Researcher: The target is a phage head-tail joining protein domain-containing protein from Planctomycetota.

Target sequence: MTNLLKRGIEFLADKLKAYASQTVIYKRGADTVTICATFGKTNYQIEDDSGLKIGGEITDFLFSPSDLIIDGLLTLPKAGDQIQTDSAIYEAQFIGDGCWCYSDPYRKMIRLHTKEI

Starting minibinder sequence: HIRVRLNPEKNEVELFPTLTASEGGISFWKKLFITAVIMSVLTGKPAEIFIYEKDENGNKKLIMDVILKLTEERKKNVDKIVADVQ

The predicted pose of the binder on its target:
Amino acid sequence: MTNLLKRGIEFLADKLKAYASQTVIYKRGADTVTICATFGKTNYQIEDDSGLKIGGEITDFLFSPSDLIIDGLLTLPKAGDQIQTDSAIYEAQFIGDGCWCYSDPYRKMIRLHTKEI
Amino acid sequence: HIRVRLNPEKNEVELFPTLTASEGGISFWKKLFITAVIMSVLTGKPAEIFIYEKDENGNKKLIMDVILKLTEERKKNVDKIVADVQ
């Protein structure tokens, strides 16, 4: 039943935010907002010029859609957005259809695809 | 029935929830989270949680993949985390 899985994913998302997230700075141009994000990863595969398939890994940041409020407006990630952690700056990275997706079928978490810059 | 597979070598926890999972309610999810926390503390590495279900053809389909990474402060407070979750 979707209700039981949905409850479990909601629980997991809540506990990840409470105990396993980090405070990061989300940047869009001159605007910033502080959010709590969890690390993730996305694996991808590309074909090089010689026809060989090369696998890669993208760093993801997972956070609640309700946290992304910029200039008083609830918004979604877009190209050019950045995340600053204590150690590095990451920029939204286009892979396939976009630079972000929902991490779960119930839209409890946004998954932003990034690359360290 | 919910099936769990632990891979301590890779710090991975796999979950296979079922549609009959009234027995797999919040109690199971609490155990999953606590297991990942303890595994991360004991190994010193982040723990990865995979949630699967079976697709129409019986193949496993990844629903969610998350990384549990504890700060050093939270690693010191594991007993409180476990108590709060239980």

Modeller: Every gain, loss or lack of change here is computed rather than measured, as is every structure.

Researcher: What does I63N, in the binder's fourth strand, do?

Modeller: This candidate is expected to be a much weaker binder than the starting design. Binder I63 rests against P105 in a target loop, whereas the asparagine version has no reliably predicted pose. A polar amide probably makes a poor substitute for a branched hydrocarbon beside the proline ring.

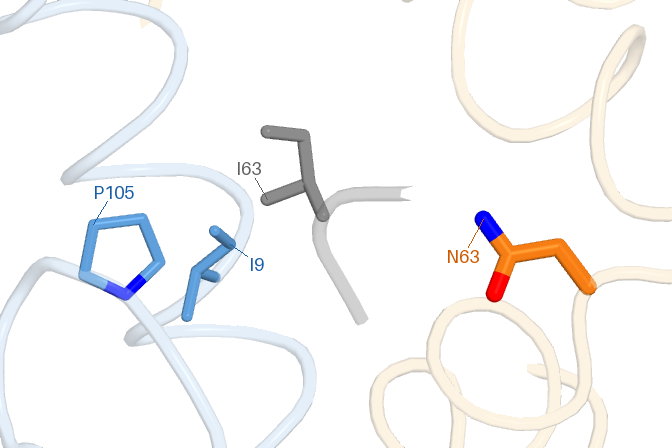
I63N is laid onto the earlier design's pose, with the old side chain gray, the new one orange, and target I9 and P105 blue. Here and below, any dashes link polar atoms that lie close in one sampled model; only those that persist from model to model count as bonds in the text.

Researcher: How about I81F, in the third helix?

Modeller: That swap is computed to be strongly unfavorable. The isoleucine lies against target Y19, and with phenylalanine the binder cannot be placed with confidence. Both side chains are hydrophobic, so the ring's size or shape is the likelier problem.

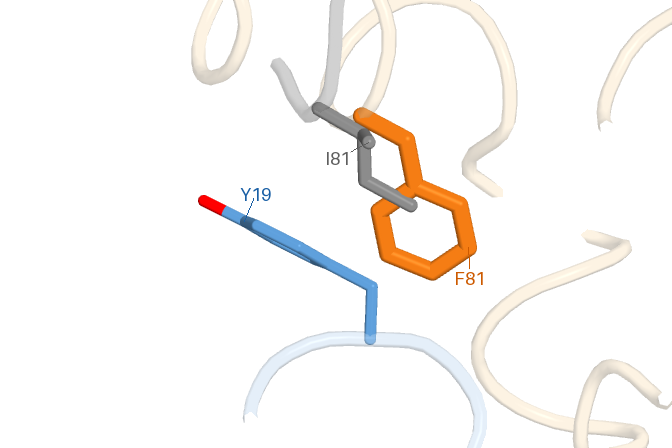
Binder swap I81F is shown with target Y19.

Researcher: And L70M, in the loop after the fourth strand?

Modeller: It is expected to be a weaker binder. Leucine grazes target Y19 and A20, while methionine grazes only Y19. Binder I67 gains a backbone hydrogen bond to target F39, but binder P17 loses target L5. The flexible methionine may fit this edge less well than compact leucine.

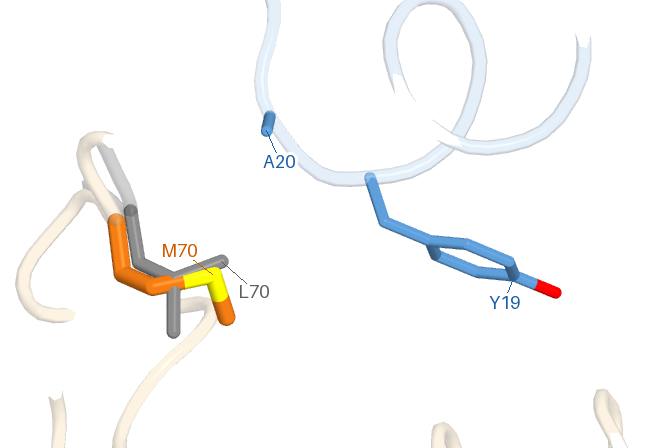
L70M appears with target Y19 and A20.

Researcher: What happens with M64Q+R74Q, in the fourth strand and third helix?

Modeller: The pair is computed to be favorable, and this candidate becomes the parent sequence. Binder M64 touches target I9, D104 and M109; Q64 keeps I9 and both touches and hydrogen-bonds to target S103. Binder R74 leans on target Y19 and hydrogen-bonds to the backbone of A18, Y19 and S21; the shorter Q74 keeps the last two bonds. Binder I51 and I63 also reach target I9. Glutamine's amide may suit the serine-containing loop, but neither swap can be credited alone.

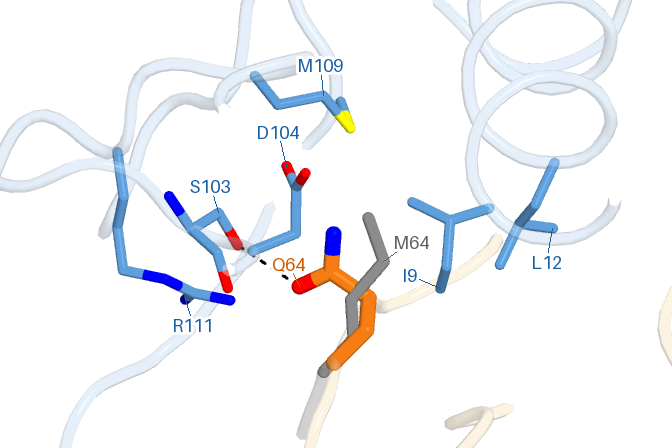
M64Q is shown with target I9, L12, S103, D104, M109 and R111.

Researcher: What does I26T do in the second helix?

Modeller: It is computed to be about neutral and is not kept. Isoleucine contacts target R7 and F11, while the smaller, more polar threonine has no consistent partner. Those contacts appear to contribute little.

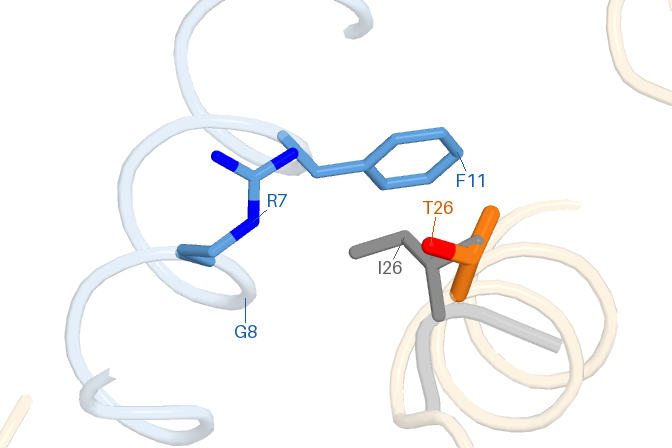
I26T is drawn with target R7, G8 and F11.

Researcher: And I49F, in the third strand?

Modeller: Predicted binding is essentially unchanged, so the parent sequence keeps I49. Either side chain meets target L12. Binder F33 and V66 gain contact with that leucine, but F33 loses target L16, and binder I51 and I63 lose target I9. The gains and losses may cancel.

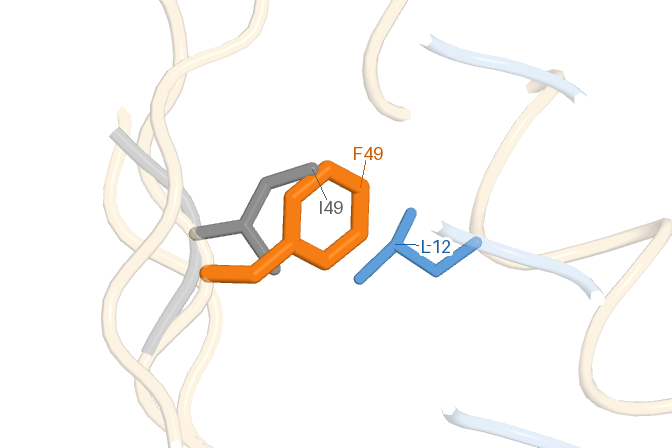
I49F is shown with target L12.

Researcher: How does S22M, in the first helix, fare?

Modeller: This candidate is expected to be a stronger binder and becomes the parent sequence. Serine only brushes target L4, and methionine makes no lasting target contact, although binder W29 now reaches target I9. Methionine generally favors helices more than serine does, so the benefit could be indirect. Its own contacts do not explain it.

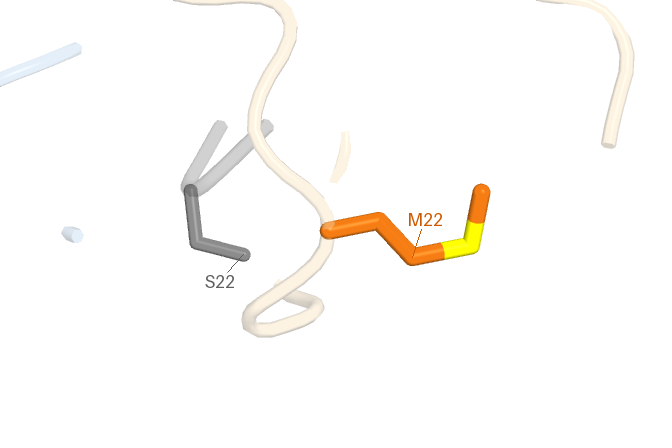
S22M is shown with the old binder laid onto the new pose and no target residue close enough to draw.

Researcher: What about T71N, in the loop before the third helix?

Modeller: The computed effect is neutral, and T71 stays. Both residues touch target Q22, and asparagine adds a hydrogen bond to it, as does binder Q74. Meanwhile, binder I67 loses its backbone bond to target F39. New hydrogen bonds may bring little when they merely replace bonds to water.

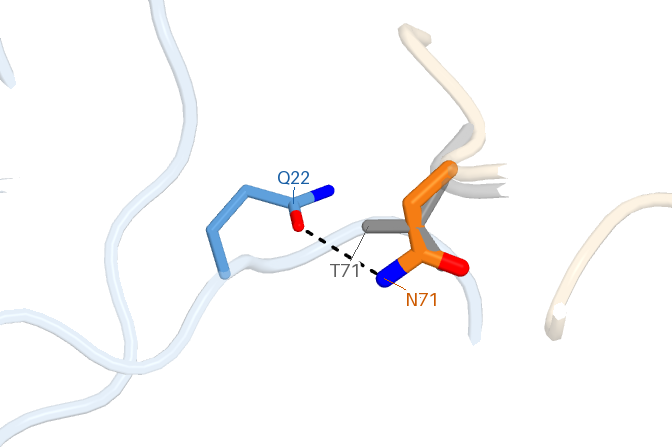
T71N appears with target Q22.

Researcher: What comes of T20G+I81Y, in the first and third helices?

Modeller: Together they are computed to be strongly unfavorable. Glycine gives up threonine's faint contact with target M1, while tyrosine, like isoleucine, sits against target Y19. Binder W29, F33 and I49 lose target I9, L16 and L12, respectively. Glycine may loosen its helix, and the result fits I81F in suggesting that a ring is awkward at 81, but the two effects cannot be separated.

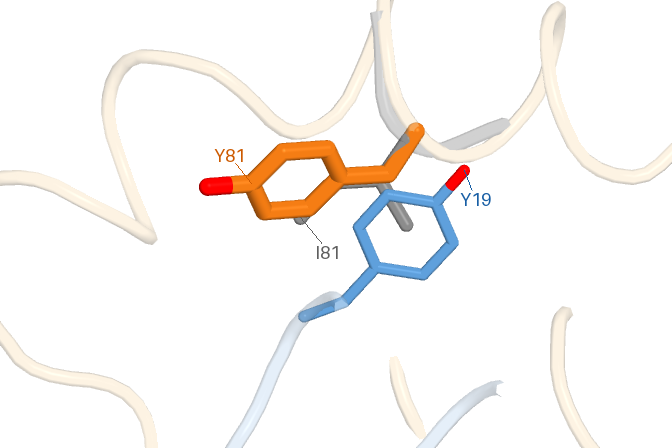
I81Y is drawn with target Y19.

Researcher: And L68F, in the fourth strand?

Modeller: A much weaker binder is expected. In the parent sequence leucine contacts target A20, and phenylalanine adds target L16. However, binder E48 loses its salt bridge to target K41, and binder W29 and I51 lose target I9. Making room for the ring may shift the rest of the interface.

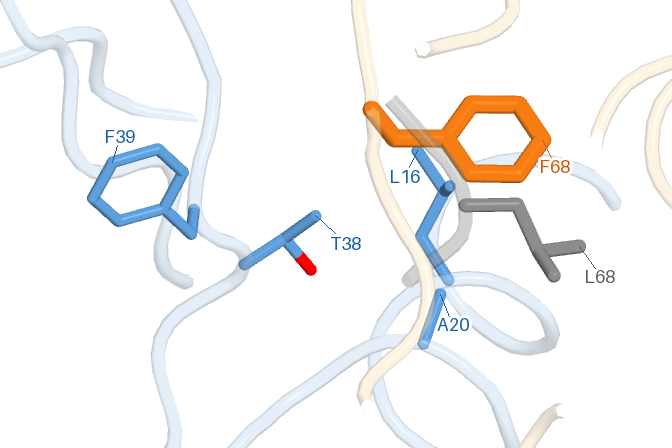
L68F is shown with target L16, A20, T38 and F39.

Researcher: What about W29A+E53W, in the second helix and third strand?

Modeller: This combination is computed to be highly unfavorable. Binder W29 spans target L5, G8, I9 and F11, whereas alanine reaches only G8 and F11. The new W53 settles against target L5, which glutamate only skims. Target G8 has no side chain, leaving room for a broad ring, and a tryptophan elsewhere probably cannot replace that fit. Neither swap is seen alone, though.

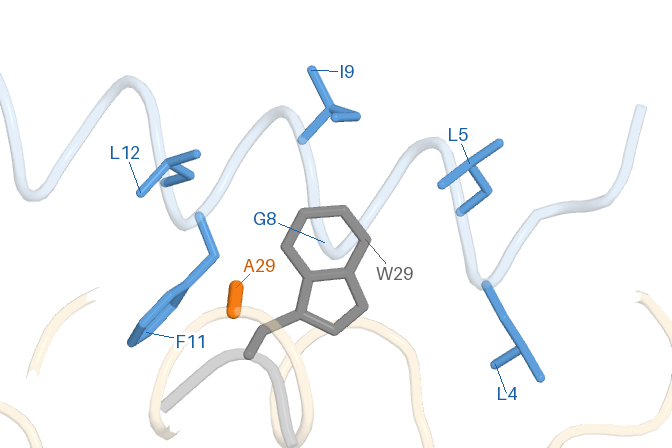
W29A appears with target L4, L5, G8, I9, F11 and L12.

Researcher: How does F33Y+E48V, in the same helix and strand, compare with the parent sequence?

Modeller: It is expected to be a far weaker binder. Binder F33 lies against target K15, L16 and Y19, while tyrosine meets target L12 and K15. Valine at 48 has no stable target contact, and the salt bridge to target K41 passes from binder E48 to E12. The added hydroxyl may be unwelcome in a largely hydrophobic patch, but either swap could be responsible.

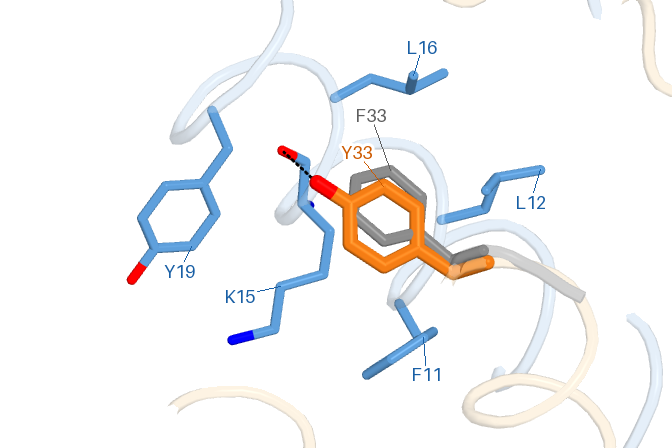
F33Y is drawn with target F11, L12, K15, L16 and Y19.

Researcher: What does I49F do now that the parent sequence carries M22?

Modeller: Here it is computed to be strongly unfavorable. Binder I49 contacts target L12, but the phenylalanine version yields no trustworthy pose, so contacts cannot explain the drop. The same swap is neutral without S22M, which suggests that tolerance of a ring here depends on the rest of the sequence.

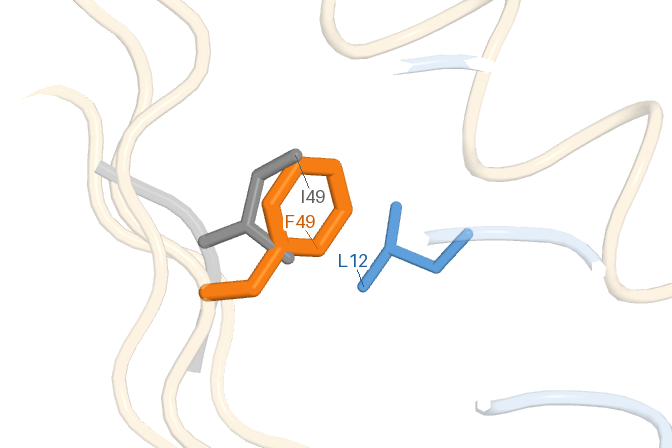
I49F appears with target L12.

Researcher: And D84Y, in the third helix?

Modeller: That candidate is expected to be a much weaker binder. Aspartate both touches and hydrogen-bonds to target Y19, while tyrosine keeps the contact without the bond. Binder I49 and I51 also lose target L12. A short carboxylate accepting a bond from the target's hydroxyl may help hold the binder in position.

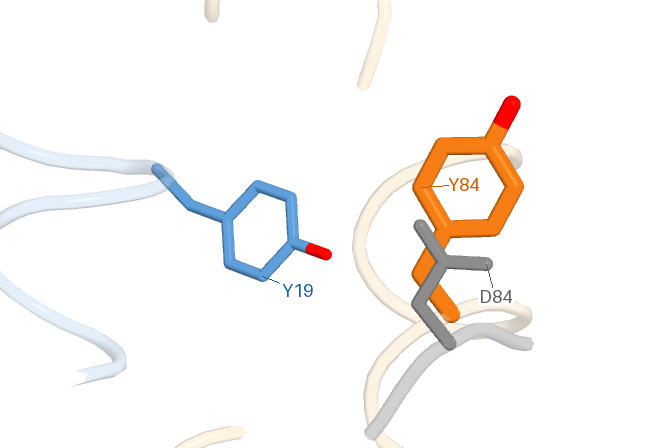
D84Y is shown with target Y19.

Researcher: Back in the fourth strand, what does I63A do?

Modeller: The swap is computed to be very unfavorable. Isoleucine bridges target I9 and P105, whereas alanine only brushes target S103, and binder W29 and I51 lose target I9 too. Taken with I63N, this suggests that position 63 needs both hydrophobic character and reach.

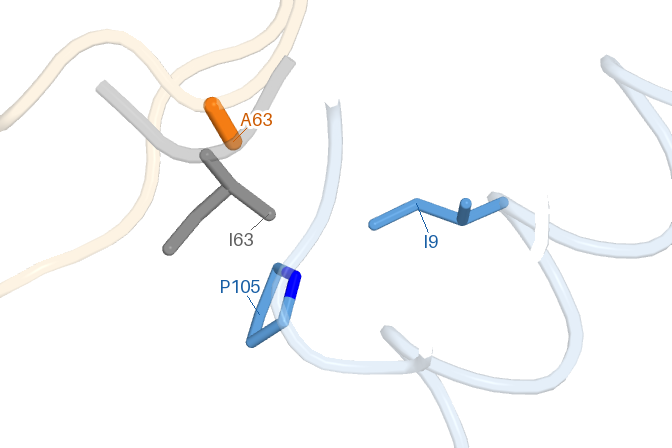
I63A is drawn with target I9 and P105.

Researcher: What about Q64N+Q74D, in the fourth strand and third helix?

Modeller: The result is expected to be a far weaker binder. Asparagine keeps the hydrogen bond to target S103 but no longer nestles against it. Aspartate touches target Y19 and loses glutamine's bond to the backbone of target S21. Both side chains are shorter, and aspartate cannot donate a hydrogen bond as glutamine and arginine can. Either difference could matter.

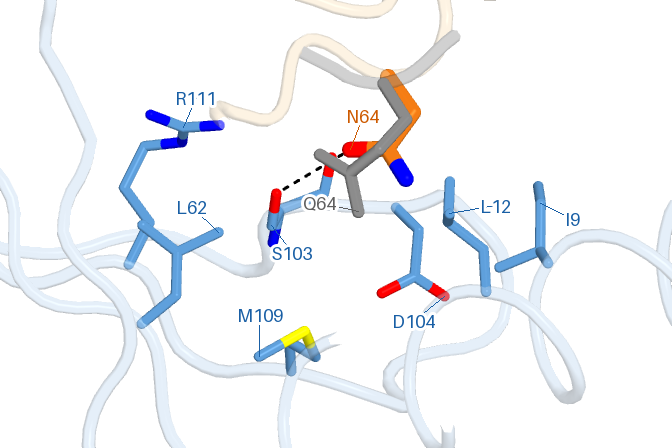
Q64N appears with target I9, L12, L62, S103, D104, M109 and R111.

Researcher: How does the loop swap L70F fare?

Modeller: It is computed to be unfavorable. Leucine now rests on target A20, and phenylalanine adds target Y19, yet binder W29, F33 and I49 lose target I9, L16 and L12, respectively. As with methionine, a longer side chain here may disturb packing farther away.

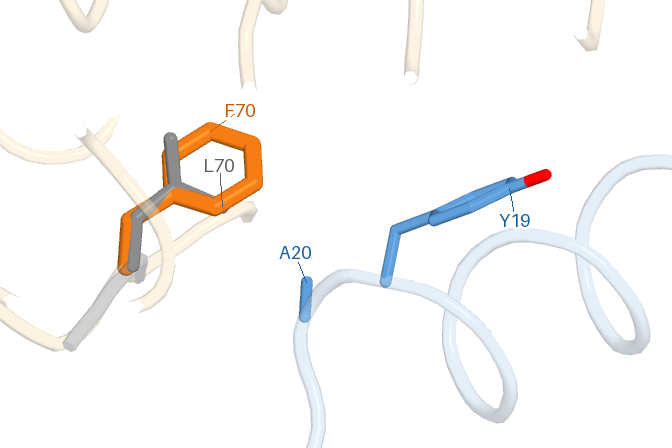
L70F is shown with target Y19 and A20.

Researcher: And E48R, in the third strand?

Modeller: This candidate is expected to be a stronger binder and becomes the parent sequence. Glutamate's salt bridge to target K41 disappears, and arginine hardly touches that lysine. Instead, binder E12 pairs with target K41 and binder K10 with target E57. Reversing the charge may favor this alternative pairing, apparently outweighing lost contacts such as those of binder W29 and I63 with target I9. It also suggests that losing E48's bridge does not by itself explain F33Y+E48V.

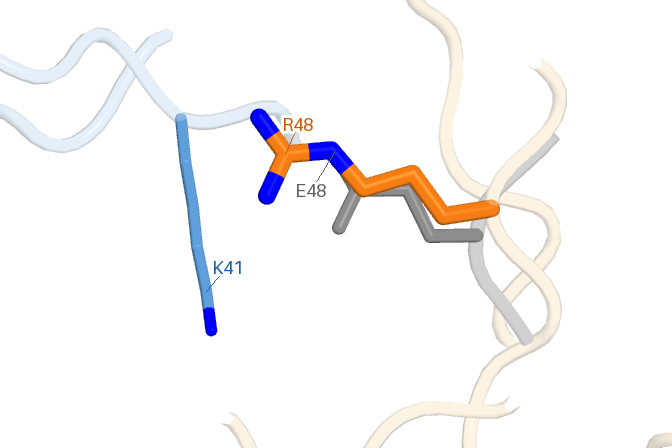
E48R is drawn with target K41.

Researcher: What happens with I26Y+I51Y, in the second helix and third strand?

Modeller: The pair is computed to be unfavorable and is not kept. Tyrosine at 26 retains target F11 and adds target R7, while tyrosine at 51 trades target I9 for L5. Binder Q64 loses both its contact and its hydrogen bond with target S103. The extra bulk may displace the neighboring strand, though the share of each swap is unknown.

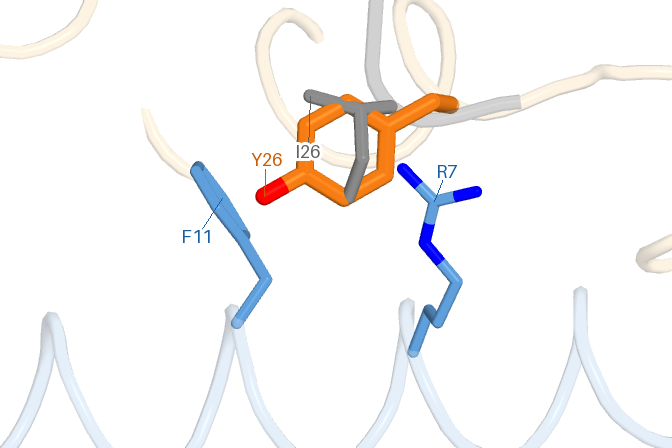
I26Y appears with target R7 and F11.

Researcher: Which design is best overall?

Modeller: The one carrying S22M+E48R+M64Q+R74Q, which is expected to be a much stronger binder than the start and has a confidently predicted interface.

Its sequence is: HIRVRLNPEKNEVELFPTLTAMEGGISFWKKLFITAVIMSVLTGKPARIFIYEKDENGNKKLIQDVILKLTEEQKKNVDKIVADVQ

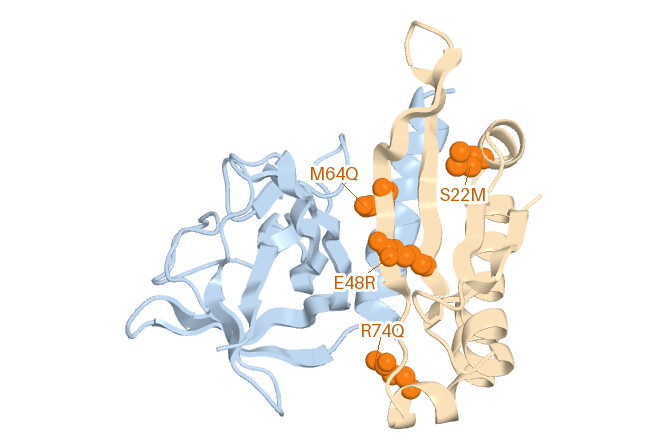
The whole final complex is shown with the target pale blue, the binder pale orange, and side chains that differ from the start as orange spheres.

Researcher: What does this target want from a binder?

Modeller: The predictions favor closely fitted hydrophobic cover for the target's stretch from L5 to A20. Binder W29 and F33 supply the aromatic rings, while I49, I51, I63, V66, L68, L70 and I81 supply branched aliphatic side chains, with I63 also reaching target P105.

Around that core, they favor binder D84 hydrogen-bonding to target Y19, and glutamines at 64 and 74, supported only as a pair, bonding to target S103 and the backbone of S21. Arginine is preferred to glutamate at binder position 48, with binder K10 and E12 making the salt bridges to target E57 and K41. Methionine at binder position 22 seems to help indirectly.

The predictions argue against a small or polar residue at binder position 63, against replacing L70 with methionine, and against aromatic rings at 68, 70, 81 and 84, or at 49 once M22 is present. A larger side chain that gains a local contact often costs others along the target helix.